# Side-chain swaps in a nanobody against a helix-turn-helix regulator

A surface that mixes greasy and charged side chains poses a chemical problem: a binder has to cover the nonpolar parts without stranding the charges away from water or a partner. The site studied here was such a surface, mostly helical, on a helix-turn-helix transcriptional regulator from Bacteroidota. The binder was a nanobody (VHH). All structures and binding effects described here came from computation, not from measurement.

Target sequence: MNTSKLPKKIMLRQHEITADFMKIIDQHLDDVLANRVTEMFEIKDIADTIHIHPTHLSNTIKLVTGCSPCSFYEEKIMNIARQQLKETNKPVAAIAGQLTFDPSNFVKFFKRFEGTSPKQYREKEQATQSETEKSEMITI

Starting nanobody: EVQLVESGGGQVETGGSLRLSCQASGSTDSIDFMAWFRQRPGKEREFVATIFSSYNYRTYGSSVKGRFTISRDNAKSTVYLQMNSLKPEDTAVYYCYALTSPSFSWGQGTQVTVSS

Predicted structure:
């Protein structure tokens, strides 16, 4: 009888893998935004960096986060896109290009996650931000 | 460092509801996501629900989907687990979890007991 247990609990190593995964994604996305790389990592590239099998990475991330690695990576991309739409006046196509997207694919991607187009999102968020800034000036 | 304090556990009848809270303190700006896990009697700790700090993205374990809802109040640095339609098999110690790259934190756990 094999006495090895099949762990269903989160072990210290699995937390460390998850933290390394997030750090690698963050560094890679910084490199993309700085034009140091021209393509997004695939999940297998991240697994290679950590020196584990892609299946082991996927299982670990699902165990710790409840998400697939792809879903988590896409949420990080969405967070960058939201920030640029709120905080800059960059054309939507320029934001897409910086994130290595074709502009039409970026619009579809953004809409799938946010429910609105990037243009609609920017208009809503910048209007709200302008109202907040006026309110803060009045209360001084 | 991040410290997590759970509350809201207790006894409830089958079909009842409870709301768990997890308040985070310390370096809370560094939290990537928060989650709930549970350990049922004689079982290993298992995933219940996740909420990301910066997004509305949420995930649920299959056994709780449709009955449990995770939410947050950023002003209070607090994550909630609304548990509806509770069953005896939901009896467990519920743990709050936060990932704070490169580290992580667990709460001490809160007991939920569902009786007939």
């Amino acid at each position: 009888m094999n006495t090895s247990k099949l762990p269903k609990k989160i072990m210290l190593r699995q937390h460390e893998i998850t933290a390394d995964f997030m750090k690698i994604i963050d560094q890679h996305l910084d490199d993309v935004l700085a034009n140091r790389v021209t393509e997004m990592f695939e999940i297998k590239d991240i697994a290679d960096t950590i020196h584990i099998h892609p299946t082991h990475l996927s299982n670990t991330i699902k165990l710790v986060t409840g998400c697939s690695p792809c879903s988590f990576y896409e949420e990080k991309i969405m967070n960058i896109a939201r920030q640029q739409l709120k905080e800059t006046n960059k054309p939507v196509a320029a934001i897409a290009g910086q994130l290595t997207f074709d502009p039409s694919n970026f619009v579809k991607f953004f809409k799938r996650f946010e429910g609105t187009s990037p243009k609609q999102y920017r208009e809503k968020e910048q209007a709200t931000q302008s109202e907040t800034e006026k309110s803060e000036m009045i209360t001084i | 460092e991040v410290q997590l304090v759970e509350s809201g556990g207790g006894q409830v009848e089958t079909g009842g509801s409870l709301r768990l809270s997890c308040q985070a303190s310390g370096s809370t700006d560094s939290i990537d996501f928060m989650a709930w896990f549970r350990q049922r009697p004689g079982k290993e700790r298992e995933f219940v629900a996740t909420i990301f700090s910066s997004y509305n993205y949420r995930t649920y374990g299959s056994s709780v989907k449709g009955r449990f809802t995770i939410s947050r109040d950023n002003a209070k640095s607090t994550v909630y687990l609304q548990m509806n339609s509770l069953k005896p098999e939901d009896t467990a110690v519920y743990y709050c979890y936060a990932l704070t790259s490169p580290s992580f934190s667990w709460g001490q756990g809160t007991q939920v007991t569902v009786s007939s």

Residues are numbered sequentially along each chain, not by an antibody convention. Every swap was made in the binder, and each round was compared with the parent sequence, the best design up to that point.

At the start, the binder's CDR1 lay against target M22, V64 and T65, while CDR2 ran along target T65, C67, F72, E75 and N79. CDR3 covered target L12, H15, T18 and M22. Framework F37, F47 and W106 also touched the target.

## Round 1: F52P and S101N

With F52P in CDR2 and S101N in CDR3, the nanobody was predicted to bind worse. Binder F52 had rested against target F72, whereas S101 only grazed target A19 and M22. The variant could not be placed reliably, so its contacts were unknown. Proline removes the aromatic ring and restricts the backbone, making it the likelier cause, though neither swap was tested alone. Both were discarded.

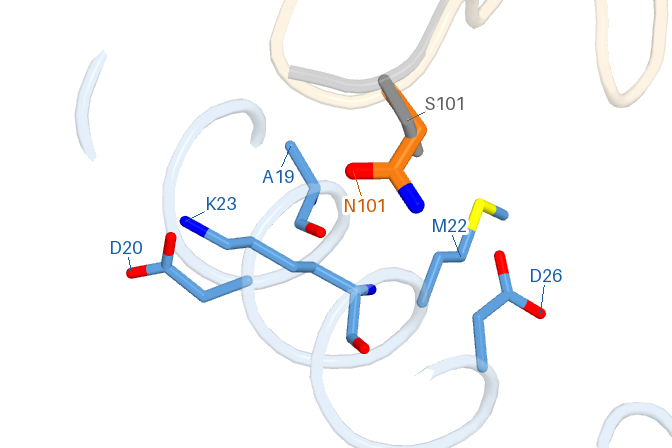
S101N, with the variant laid onto the earlier pose near target A19, M22 and K23; the old side chain is gray, the new one orange and target residues blue. In every panel, a dashed line is a polar contact in that particular model; the text goes by what most predictions agree on, which may be fewer bonds.

## Round 2: S54P and L99I

S54P in CDR2 and L99I in CDR3 gave a poorer predicted binder. Binder S54 had only brushed target N79, while L99 leaned on target T18 and M22. No dependable pose emerged. Proline may have distorted CDR2, or isoleucine, which branches closer to the backbone than leucine, may have fitted the helix face less well. The parent sequence stood.

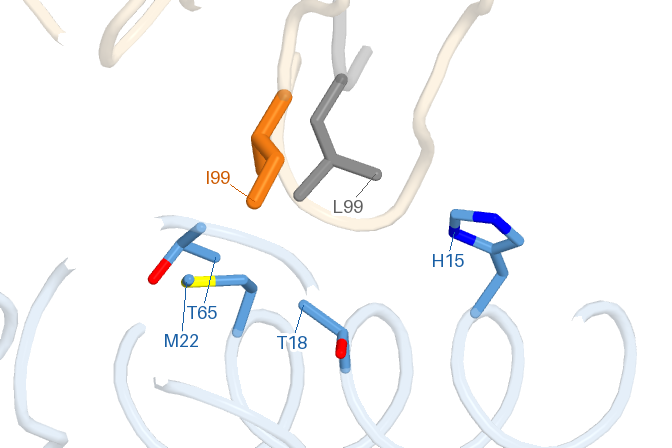
L99I beside target H15, T18, M22 and T65.

## Round 3: D32F and Y57F

The variant carrying D32F in CDR1 and Y57F in CDR2 was predicted to bind better. Binder D32 had touched target M22 and formed a salt bridge with target K76. F32 gave up the bridge but kept the methionine contact, which suits an aromatic ring. Binder Y57 had touched target E75, and without its hydroxyl, F57 also reached target C67 and S71. More nonpolar contact plausibly outweighed the lost ion pair, though the credit could not be divided. Both swaps entered the parent sequence.

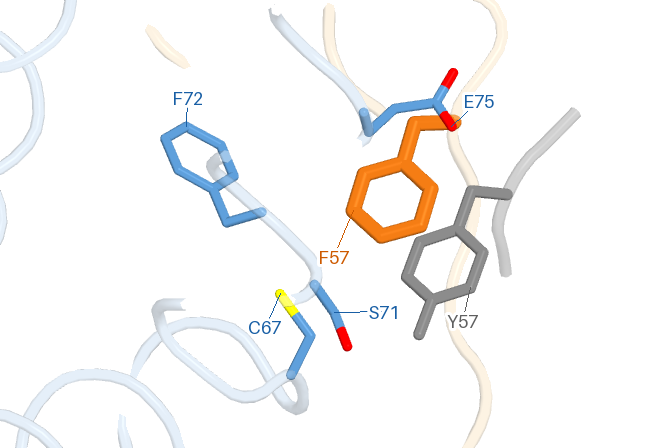
Y57F next to target C67, S71, F72 and E75.

## Round 4: F33I and Y55E

Pairing F33I in CDR1 with Y55E in CDR2 left predicted binding about the same. The pose shifted. Binder F33 had covered target M22, V64 and T65, whereas I33 met T65 and F72. Binder Y55, which in the parent sequence hydrogen-bonded to target K76 and touched N79, became a glutamate that formed a salt bridge with target R82 but sat near the like charges of target E75 and E114.

Binder F32 and L99 both gained contact with target F72, and F32 with target K76 too. Gains and losses seemed to cancel, and neither swap was kept.

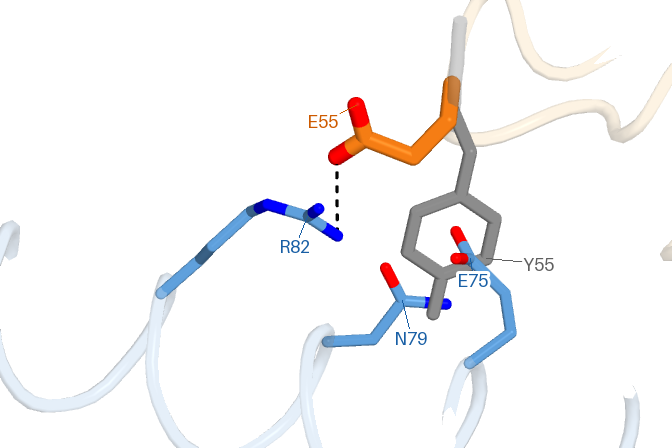
Y55E near target E75, N79 and R82, with the old binder laid onto the new pose.

## Round 5: F57L and S101L

Two leucines, F57L and S101L, made the nanobody a poorer predicted binder. Binder F57 had spanned target C67, S71 and E75, and S101 lay against target K23. The variant's placement was uncertain. Leucine may have failed to replace the flat ring at 57, or been too bulky beside the lysine. Both swaps were dropped.

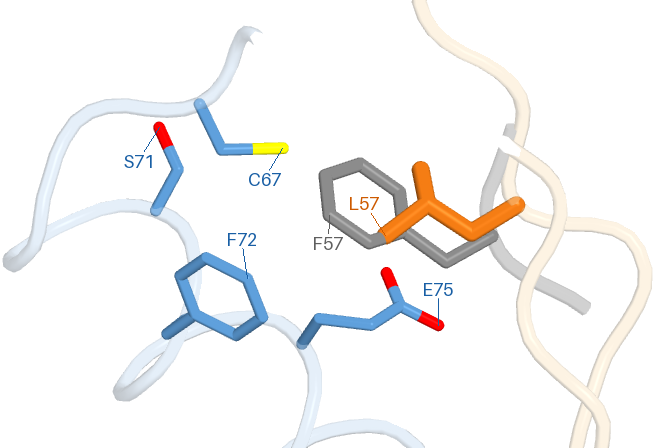
F57L among target C67, S71, F72 and E75.

## Round 6: F32H and F33W

Changing CDR1 with F32H and F33W produced a design predicted to bind worse. Both binder phenylalanines had touched target M22, and F33 also reached target V64 and T65. With no trustworthy pose, the explanation was tentative: histidine is more polar than phenylalanine, and tryptophan may have crowded this largely nonpolar patch. The parent sequence was unchanged.

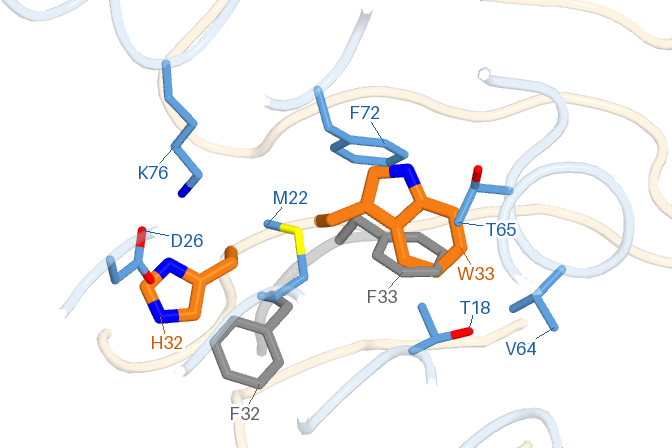
F32H and F33W around target M22, V64, T65 and F72.

## Round 7: F33W and T59P

F33W, this time with T59P in CDR2, was also predicted to bind worse. Binder T59 had hydrogen-bonded to the backbone of target T65 and touched target C67. Proline has no hydroxyl or backbone NH to offer and could have bent the strand, adding to any crowding at 33. The variant had no well-defined pose in which to check this, and it was set aside.

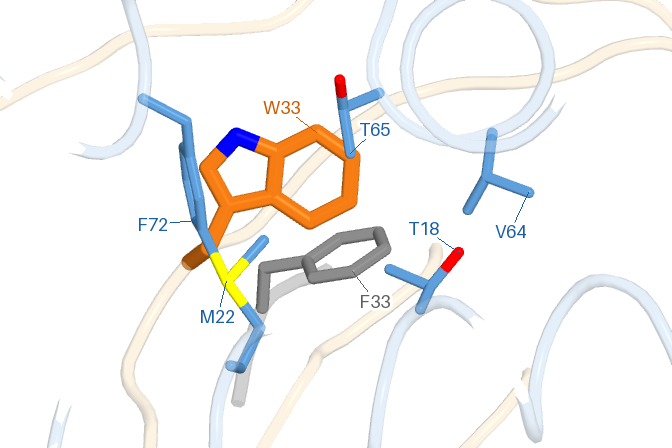
F33W facing target T18, M22, V64, T65 and F72.

## Round 8: L99M and F104L

Predicted binding was essentially unchanged by L99M and F104L, both in CDR3. Binder M99 retained the leucine's contacts with target T18, A19 and M22 and added H15. Binder L104 still touched target H15 but lost the phenylalanine's reach to L12. These positions appeared to tolerate other nonpolar shapes, although a gain at one could have masked a loss at the other. Neither swap was carried forward.

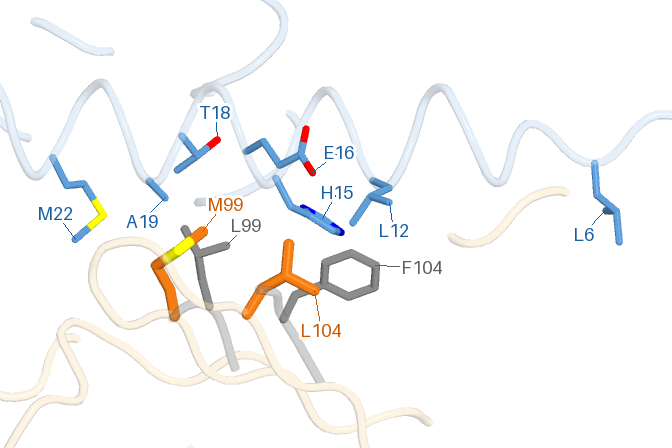
L99M and F104L along target L12, H15, T18, A19 and M22.

## Round 9: Y55F and Y97L

Y55F in CDR2 together with Y97L in CDR3 yielded a far poorer predicted binder. Binder Y55 had hydrogen-bonded to target K76, while Y97 hydrogen-bonded to target H15 and touched V64. Both hydroxyls were removed at once, along with the ring at 97, and the variant could not be positioned with any certainty. Glutamate at 55 had been tolerated in round 4, which cast some suspicion on Y97L. The pair was rejected.

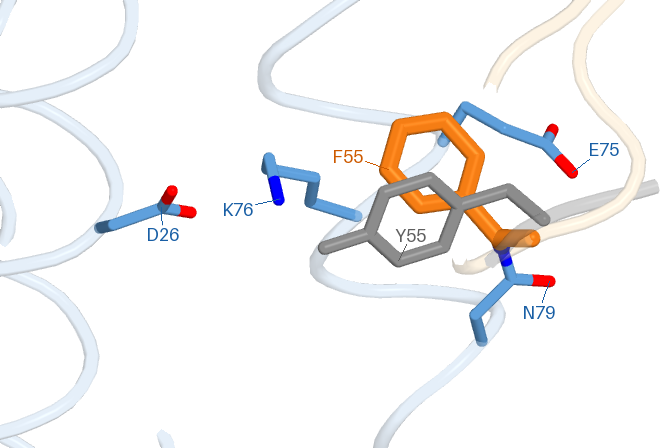
Y55F near target D26, E75, K76 and N79.

## Round 10: F33W and L99G

When F33W was combined with L99G, the nanobody was predicted to bind worse. Glycine removed the side chain that had covered target T18, A19 and M22, next to the patch occupied by binder F33. The binding geometry was again unresolved, and the swaps were not kept. Every variant containing F33W had now lost ground, suggesting that tryptophan fitted poorly, though each had a second swap that could have been responsible.

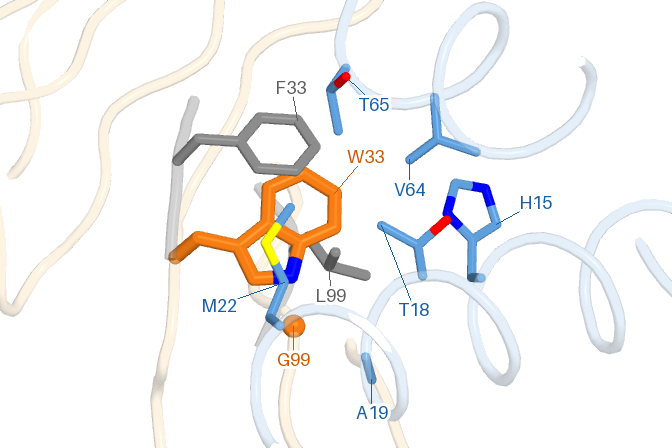
F33W and L99G beside target T18, A19, M22, V64 and T65.

## Round 11: F57Y and R58P

The neighbouring CDR2 swaps F57Y and R58P gave a poorer predicted binder. The first restored the hydroxyl on the ring facing target C67, S71 and E75. Binder R58 had no consistent target contact, but proline there could have disturbed both F57 and T59. No convincing pose was available to separate these ideas, and the parent sequence remained.

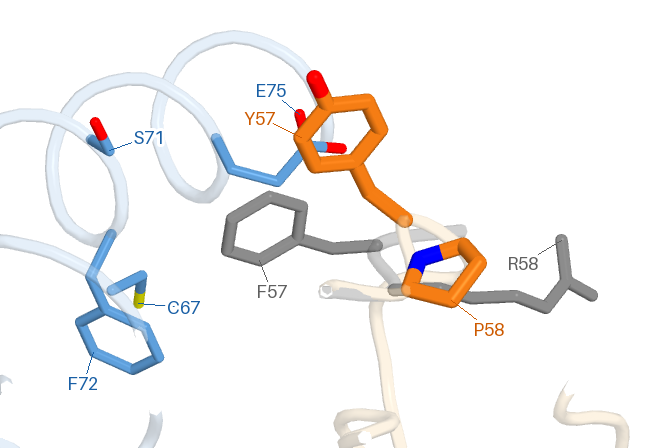
F57Y and R58P near target C67, S71, F72 and E75, with the variant laid onto the earlier pose.

## Round 12: S54D and Y55I

With S54D and Y55I in CDR2, the design was predicted to bind far better. Binder S54 had made a backbone hydrogen bond to target N79. D54 instead formed a salt bridge with target K76, despite lying near the like charge of target D26. Binder I55 lost the tyrosine's hydrogen bond to K76 but fitted against target E75, K76 and N79. Elsewhere, binder F33 gained contact with target T18, and binder F52 with target T65.

A plausible reading was that aspartate took over as the lysine's polar partner while isoleucine covered the nonpolar stems of the helix side chains. Both swaps joined the parent sequence, their separate contributions unknown.

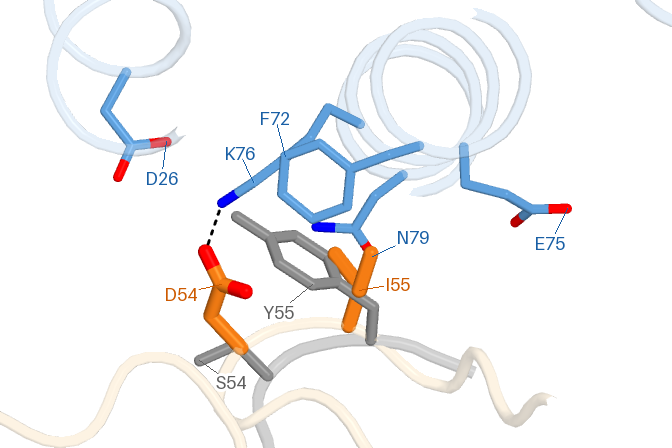
S54D and Y55I against target D26, F72, E75, K76 and N79.

## Round 13: F57D and T59M

A far poorer predicted binder resulted from F57D and T59M. Binder F57 had lain against target C67 and E75, so aspartate would have replaced a ring with a negative charge near a glutamate. Methionine lacked the hydroxyl of binder T59, which had hydrogen-bonded to the backbone of target T65 and nestled by G66 and C67. Either change could have explained the absence of a credible pose, and both were discarded.

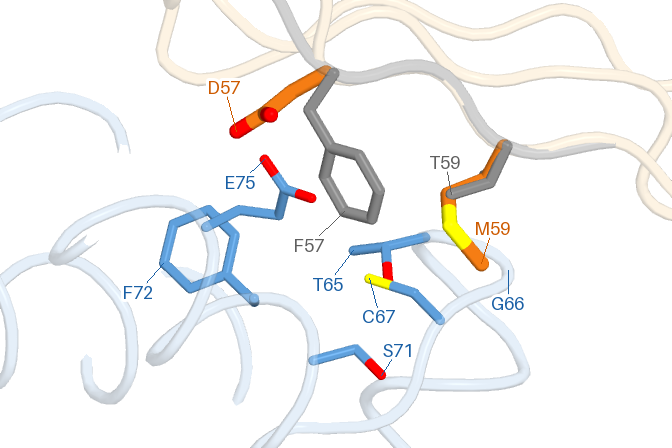
F57D and T59M near target T65, G66, C67 and E75, with the variant laid onto the earlier pose.

## Round 14: N56D and P102T

N56D in CDR2 and P102T in CDR3 made a better predicted binder. Neither position held a lasting target contact before or after, so their own contacts did not explain the result. Binder S101 did gain a backbone hydrogen bond to target K23, perhaps because removing the adjacent proline let CDR3 adjust. Both swaps were carried into the parent sequence.

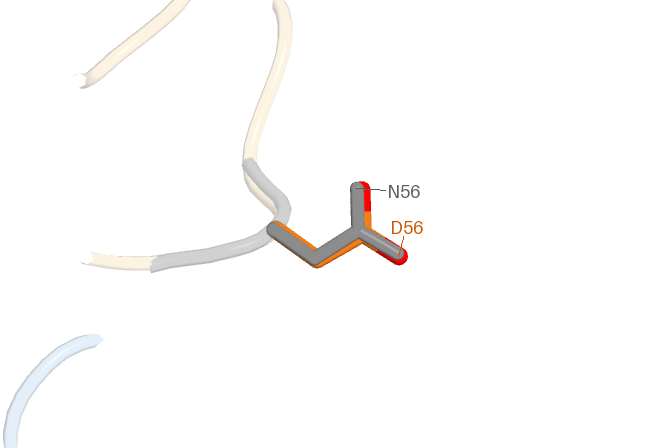
N56D, with no target residue close enough to be drawn.

## Round 15: T100S and F104H

After T100S and F104H in CDR3, the nanobody was predicted to bind about as well as before. Binder S100 skimmed target A19 as the threonine had, and H104 preserved the phenylalanine's contact with target H15. Binder F52 lost a contact with target M22. Both swapped positions seemed permissive, and the parent sequence was retained.

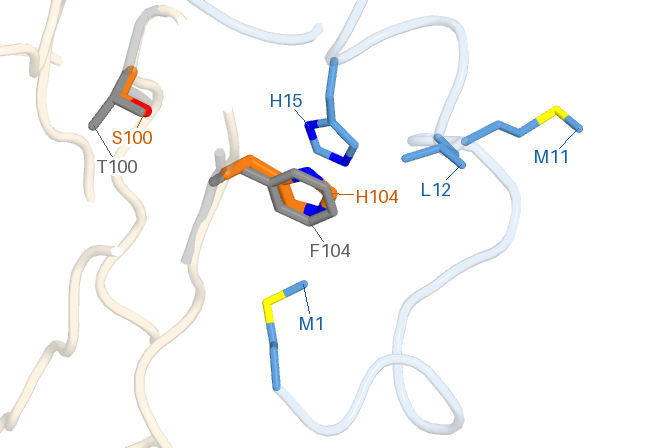
T100S and F104H, shown with target M11, L12 and H15.

## The resulting design and what the target wants

The best design came from round 14 and carried D32F, S54D, Y55I, N56D, Y57F and P102T. It was predicted to bind far better than the starting nanobody, with a confidently modelled interface.

Final nanobody: EVQLVESGGGQVETGGSLRLSCQASGSTDSIFFMAWFRQRPGKEREFVATIFSDIDFRTYGSSVKGRFTISRDNAKSTVYLQMNSLKPEDTAVYYCYALTSTSFSWGQGTQVTVSS

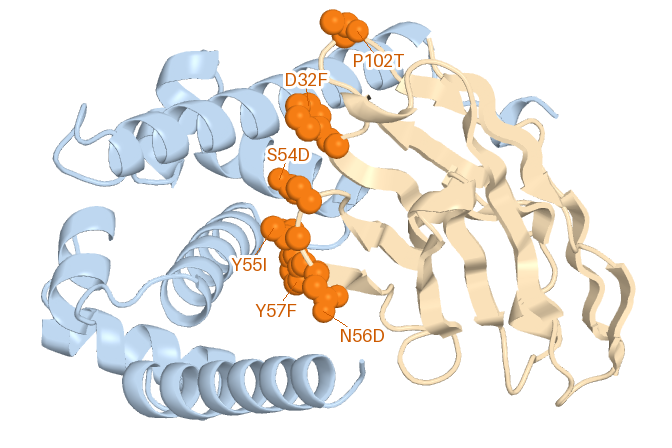
The whole final complex, with the target in pale blue, the binder in pale orange and side chains that differ from the start as orange spheres.

The predictions favored nonpolar cover for target M22, V64, T65 and F72, supplied by binder F32, F33 and F52 and backed by framework F37 and F47. Binder Y97 added contact with target V64, and position 99 accepted leucine or methionine against target H15, T18 and A19. Positions 100 and 104 looked more forgiving.

Along CDR2, they favored aspartate at 54 to pair with target K76, isoleucine at 55 against the same helix, and phenylalanine at 57 over target C67, S71 and E75. Binder T50 and T59 hydrogen-bonded to the backbone of target T65, and a small S101 reached target K23 through its own backbone.

Because swaps always came in pairs, the cautions were provisional. The predictions disfavored designs with proline at 52, 54, 58 or 59, tryptophan at 33, leucine or aspartate at 57, leucine at 97, glycine or isoleucine at 99, or larger residues at 101. Overall, they favored close-fitting nonpolar side chains in the middle of the site, with polar groups placed where the target offered a partner.